The starting design is a helical minibinder of 76 residues that reaches into its target, a bacterial polyketide cyclase, with an N-terminal tail.

Target sequence: MGKYPRQEILDAFDAYNAAREHALETGDWSRWVDCFREDAHYIEHAYGEFHGREAIREWITKAIKPFPTMIFPIDWWAFDEENGAIVLQVQNCLPHPTDPTGEVFQFPNWTRLVYGGDGLWASEEDVYNPKRDAPRVVGAWLEAGGKFASEEFITEAEFTEDTKKAGG

Starting design: MVAVILDFDSEDGREAKRVVEMLRRGDATAYDDAVDVARRFAKRKGVDVERSVEQIKRMISEKQYYGVLLIFHSLS

The binder's Met1 sits among the target's Trp29, Trp32, Ile60 and Phe72, and the tail runs on to a salt bridge between its Asp7 and target Lys131. From the binder's fourth helix, Leu70 rests on target Val138 and Leu142, while Tyr66 meets the target loop carrying Phe148 and Glu151. All structures and outcomes here come from computation, not from an assay.

## Step 1: Ile5Thr + Asp7Val

Ile5Thr + Asp7Val gives a poorer predicted binder. Thr5 leaves target Ala46 and forms a backbone hydrogen bond with target Pro130. Val7 still touches target Lys131 but cannot pair with its charge. Losing that salt bridge may contribute, though the swaps are not separated.

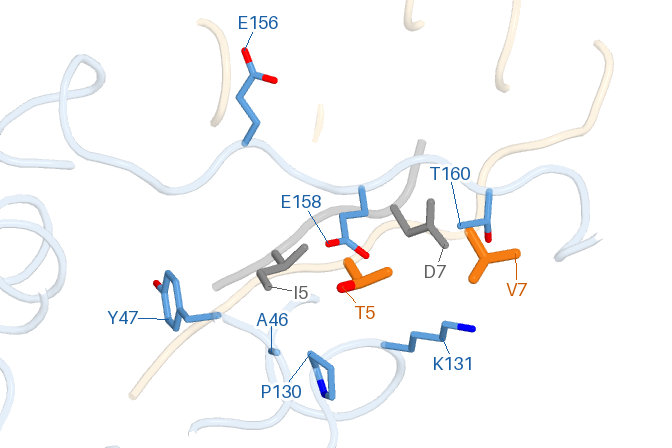
Ile5Thr + Asp7Val near target Ala46, Pro130 and Lys131, with old side chains gray, new ones orange and target residues blue. Each close-up shows one of several predicted models, with close polar atoms joined by dashes; the text goes by what most predictions agree on, which may be fewer bonds.

## Step 2: Positions 51, 59, 65 and 67

With Arg51His + Met59Val + Tyr65Phe + Gly67Leu, the modelled interaction gets weaker. His51 loses the salt bridge to target Glu143, and Val59 and Phe65 make no lasting contact. Leu67 presses on target Leu142 and Glu143, and the binder shifts, shedding hydrogen bonds to target Phe148 and Glu151. Leucine may be too bulky here.

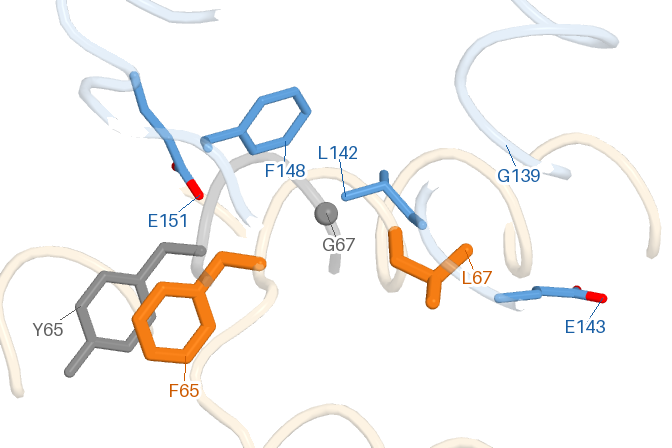
Gly67Leu and Tyr65Phe beside target Leu142, Glu143, Phe148 and Glu151.

## Step 3: Ala3Gly + Ser74Leu

Ala3Gly + Ser74Leu is predicted to be advantageous and replaces the start as the working design. Gly3 gives up alanine's packing on target Tyr47 and Tyr128 but keeps the backbone hydrogen bond to the latter. Leu74 reaches target Pro135, which serine did not, and binder Leu70 joins it. Covering that nonpolar ring plausibly helps, although either swap could be responsible.

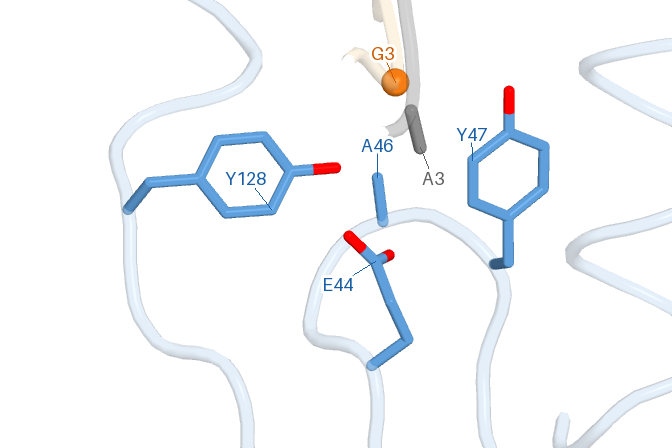
Ala3Gly beside target Tyr47 and Tyr128.

## Step 4: Phe8Asp + Tyr66Trp

Phe8Asp + Tyr66Trp leaves predicted binding about the same and is not kept. Position 8 stays clear of the target. Like tyrosine, Trp66 lies against target Phe148 and Ile154 and bonds through its backbone to target Glu151, so the larger ring seems to do the same job.

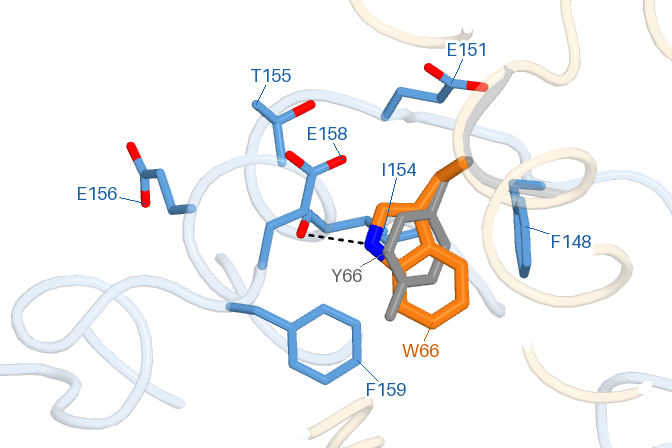
Tyr66Trp with target Phe148, Glu151 and Ile154.

## Step 5: Gly3Trp + Leu69Asn

Gly3Trp + Leu69Asn is expected to reduce affinity sharply. Trp3 leans on target Tyr47, but the backbone bond to target Tyr128 disappears and binder Leu6 leaves target Pro135. A large ring probably unseats the tail. Position 69 has no steady contact either way, though asparagine could destabilize its helix.

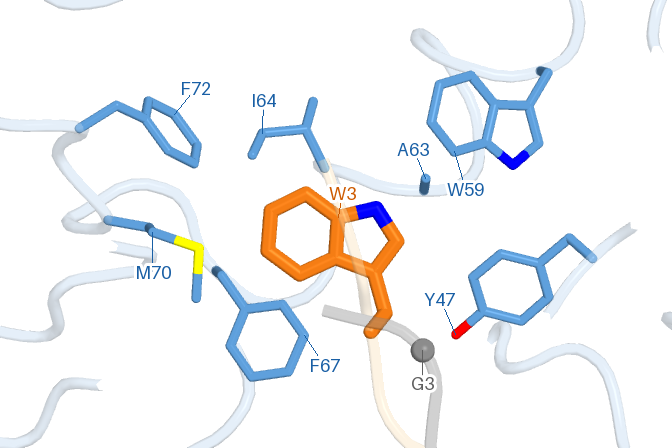
Gly3Trp near target Tyr47, Trp59 and Phe67.

## Step 6: Gln55Arg + Leu74Ile

The modelled interaction weakens with Gln55Arg + Leu74Ile. Arg55 touches target Glu143, as glutamine did. Ile74, however, only grazes target Pro135, and binder Leu70 also loses that contact. Isoleucine branches closer to the backbone than leucine, which may leave it poorly shaped to cover the proline.

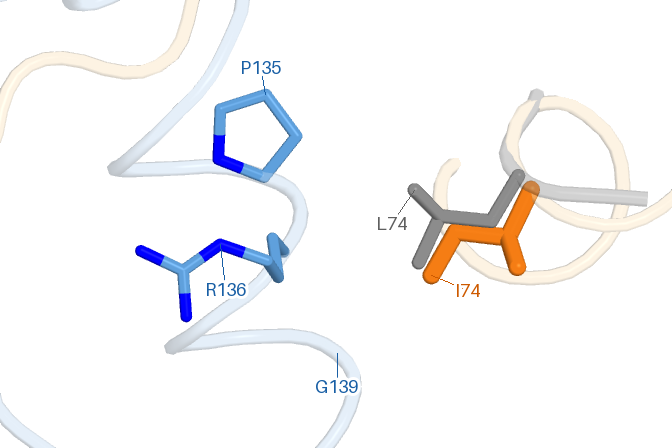
Leu74Ile opposite target Pro135 and Gly139.

## Step 7: Val4Met + Gln64Tyr

Val4Met + Gln64Tyr is predicted to be damaging. Met4 extends to target Val138 and Phe153, but the binder moves and its Ile5 loses a backbone bond to target Pro130. Tyr64 retains the hydrogen bond to target Phe148 without the packing there. The added contacts apparently do not repay the rearrangement.

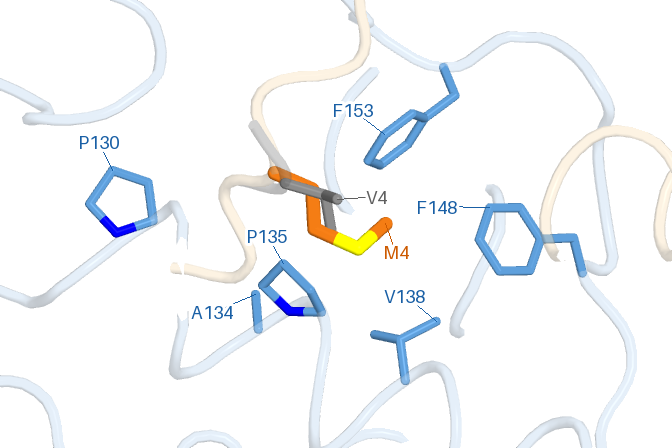
Val4Met among target Ala134, Pro135, Val138 and Phe153.

## Step 8: Positions 59, 62, 66 and 67

Met59Leu + Glu62Gln + Tyr66Phe + Gly67Ala is predicted to be tolerated, without gain, so the working design stands. Leu59 leaves target Leu142, Gln62 forfeits a salt bridge to target Lys147, and Phe66 lacks the backbone bond to target Glu151. The new methyl group of Ala67 settles on target Leu142 and Phe148, perhaps offsetting these losses.

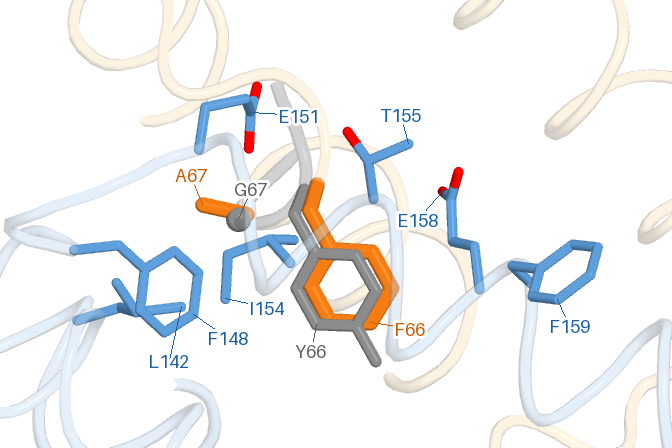
Tyr66Phe and Gly67Ala beside target Leu142, Phe148 and Ile154.

## Step 9: Ser10Pro + Tyr66Phe

Ser10Pro + Tyr66Phe yields a better predicted binder and is carried forward. Phe66 keeps the contact with target Phe148 and, this time, the backbone bond to Glu151, while trading the target's Ile154 and Glu156 for Glu158. Pro10 lies off the interface and might stiffen the start of the first helix. The contacts offer no clear explanation.

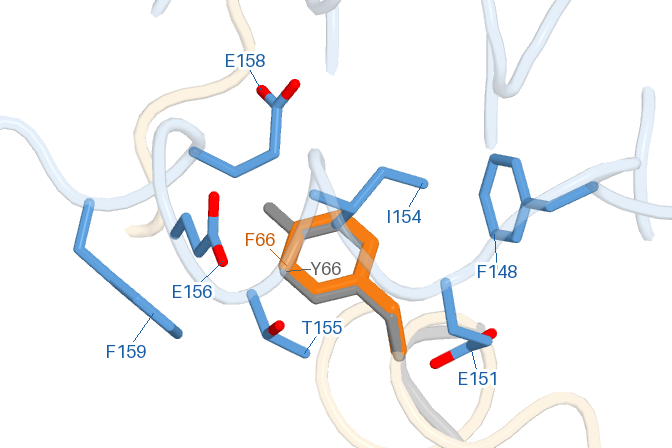
Tyr66Phe with target Phe148, Glu151 and Glu158.

## Step 10: Val4Met + Arg24Lys

Expected affinity is essentially unchanged by Val4Met + Arg24Lys, and neither swap is retained. Met4 adds packing on target Ala134 and Val138 and a backbone bond to target Ala157, whereas Lys24 loses arginine's salt bridge to target Glu151. Gain and loss may cancel.

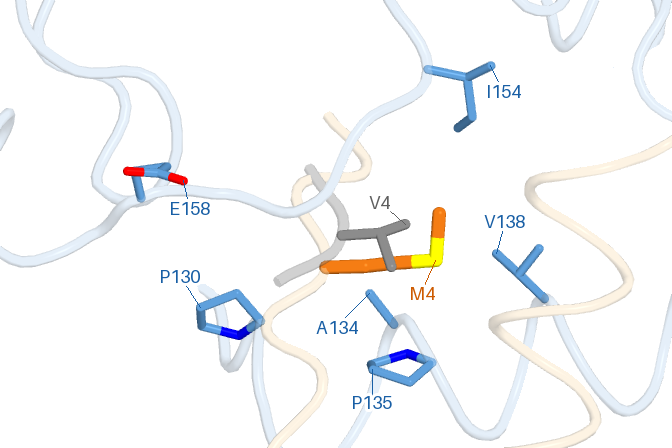
Val4Met against target Ala134, Pro135 and Val138.

## Step 11: Ile5Met + Arg24Ser

Ile5Met + Arg24Ser makes a poorer predicted binder. Met5 preserves most of isoleucine's contacts, but Ser24 cannot form the salt bridge to target Glu151, and binder Met1 slips off target Trp29 and Ile60. Here little new packing appears that might compensate.

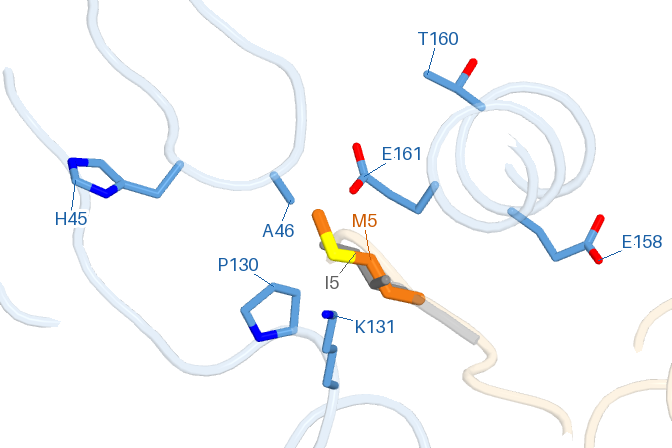
Ile5Met beside target Ala46, Pro130 and Lys131.

## Step 12: Positions 4, 55, 59 and 66

Val4Ile + Gln55Phe + Met59Leu + Phe66Tyr is expected to enhance affinity and becomes the working design. Position 4 moves from target Pro135 to Val138. Phe55 exchanges a hydrogen bond to target Glu143 for packing on it and neighboring Leu142, while Leu59 makes no steady contact. The restored Tyr66 regains target Ile154, and binder Arg58 bonds to the backbone of target Glu143. Better nonpolar coverage is a reasonable reading, but no single swap can be credited.

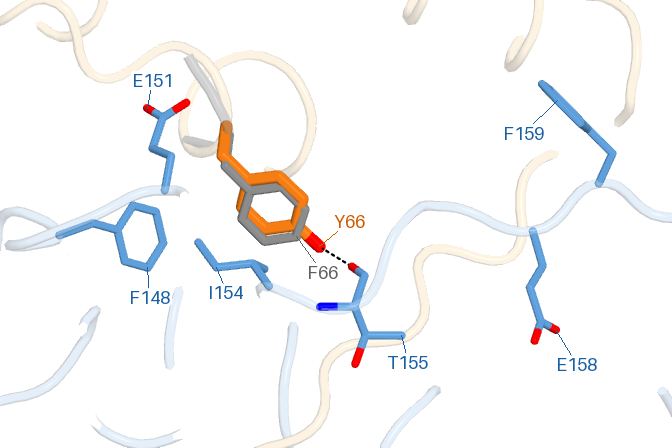
Phe66Tyr with target Phe148, Glu151 and Ile154.

## Step 13: Positions 7, 8, 10 and 66

After Asp7Leu + Phe8Ser + Pro10Asn + Tyr66His, the modelled interaction is weaker. Leu7 loses target Lys131, and Ser8 and Asn10 stay off the interface. The smaller, more polar His66 holds target Phe148 but exchanges the target's Ile154 for Phe153. The binder also repositions, so the cause is hard to locate.

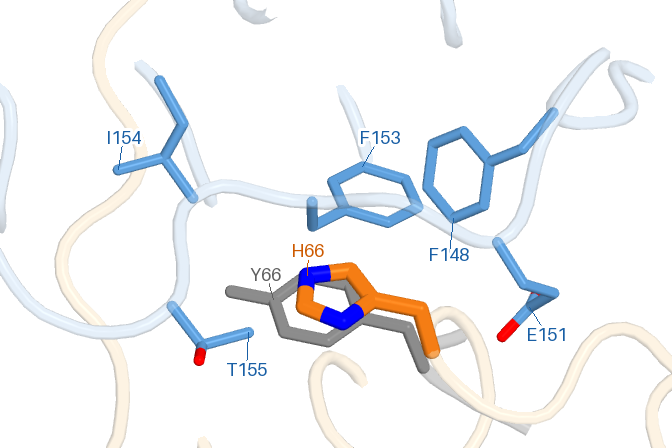
Tyr66His near target Phe148, Phe153 and Ile154.

## Step 14: Ile4Glu + Phe8Arg

Ile4Glu + Phe8Arg is predicted to be severely damaging. Glu4 abandons target Val138 and merely brushes target Lys131, while Arg8 finds no partner. The binder shifts, and its Met1 loses target Trp59, Ile64 and Phe72. A carboxylate is costly to bury, and avoiding that burial may dislodge the tail.

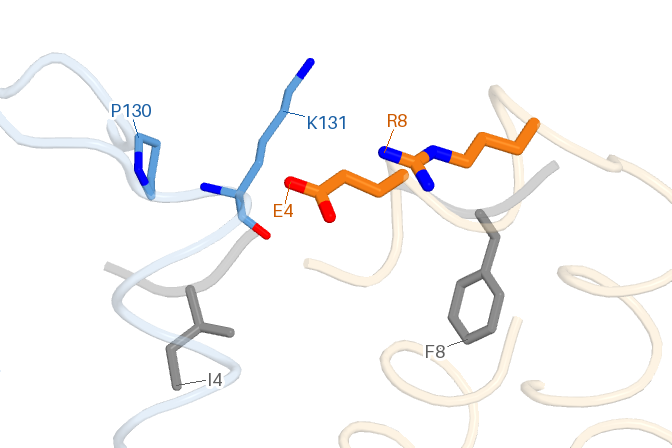
Ile4Glu + Phe8Arg near target Pro130 and Lys131, with the old binder superimposed on the new pose.

## Step 15: Positions 1, 2, 65 and 70

Met1Ile + Val2Ile + Tyr65Asn + Leu70Phe produces a far poorer predicted binder. Ile1 keeps target Phe72 but loses the pocket's Trp59, Ile60 and Ile64, and Ile2 leaves target Phe67 and Phe107. Asn65 preserves its backbone bond. Phe70 spreads onto target Phe148 as binder Tyr66 leaves it. Either a misfit at the tail's tip or crowding by Phe70 could be responsible.

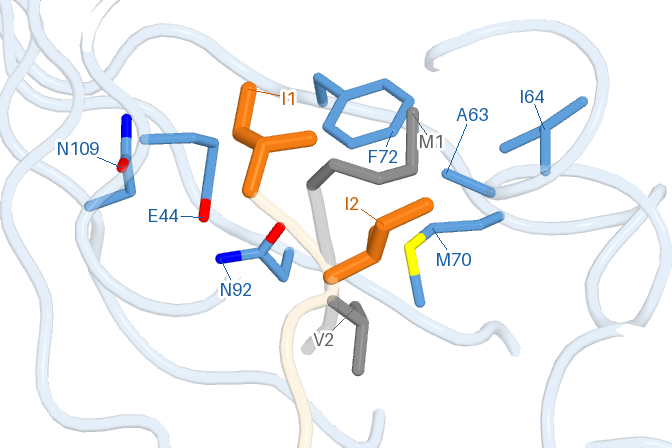
Met1Ile and Val2Ile among target Ile64, Met70, Phe72 and Asn92.

## Step 16: Met1Leu + Ile5Phe

The modelled interaction holds level with Met1Leu + Ile5Phe, and the working design stays. Unlike isoleucine, Leu1 still reaches target Trp59 and Ile64 as well as Phe72, suggesting that shape matters more than methionine's sulfur. Phe5 leaves target Ala46 but maintains the backbone bond to target Pro130.

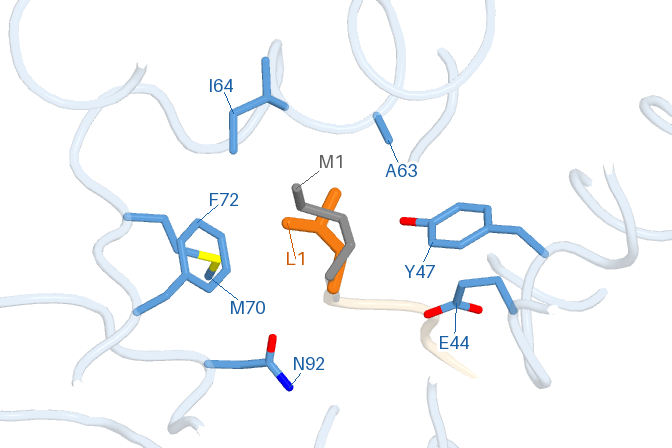
Met1Leu among target Ala63, Ile64 and Phe72.

## Step 17: Leu69Pro + Leu70Pro

Leu69Pro + Leu70Pro is expected to reduce affinity greatly. The variant cannot be placed reliably on the target, so its contacts are unknown. Proline lacks the amide hydrogen a helix needs, and an adjacent pair probably disrupts the helix that holds binder Leu70 against target Pro135 and Val138.

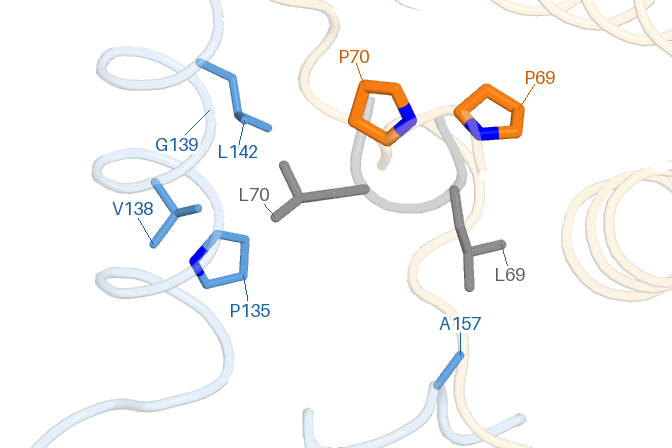
Leu69Pro + Leu70Pro overlaid on the earlier design's pose, near target Pro135, Val138 and Leu142.

## What the target wants

The best of the series is the design from step 12, a far better predicted binder than the start, with a confidently modelled interface. It carries Ala3Gly + Val4Ile + Ser10Pro + Gln55Phe + Met59Leu + Ser74Leu.

Final design: MVGIILDFDPEDGREAKRVVEMLRRGDATAYDDAVDVARRFAKRKGVDVERSVEFIKRLISEKQYYGVLLIFHLLS

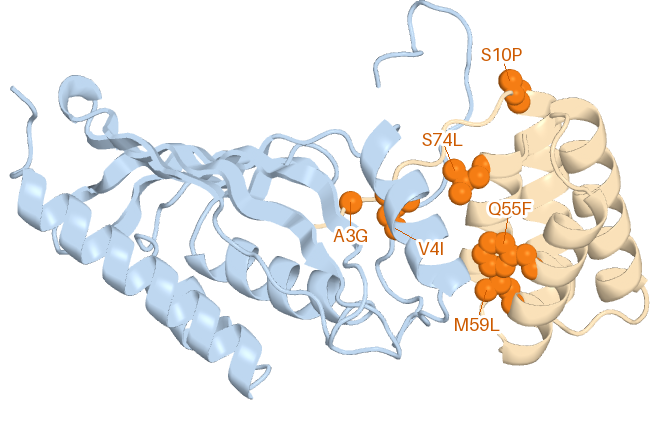
The final complex, with the target pale blue, the binder pale orange and side chains that differ from the start as orange spheres.

The predictions favor a mostly hydrophobic tail seated in the target's aromatic pocket. That means methionine or leucine at binder position 1, valine at 2, a very small residue at 3, and nonpolar side chains such as isoleucine at 4 and 5, with the backbone free to bond to target Tyr128 and Pro130. Asp7 stays beside target Lys131.

On the binder's helices, they favor Leu70 and Leu74 over target Pro135, Phe55 against target Leu142, and glycine or alanine at 67. Position 66 accepts tyrosine, phenylalanine or tryptophan against target Phe148. The binder's Arg24 and Arg51 add salt bridges, though each can be lost without an overall predicted penalty.

Because the swaps come in groups, these preferences are inferences. On that footing, the predictions argue against bulk at binder positions 3, 67 and 70, negative charge at 4, isoleucine at 1 or 74, and proline within the fourth helix.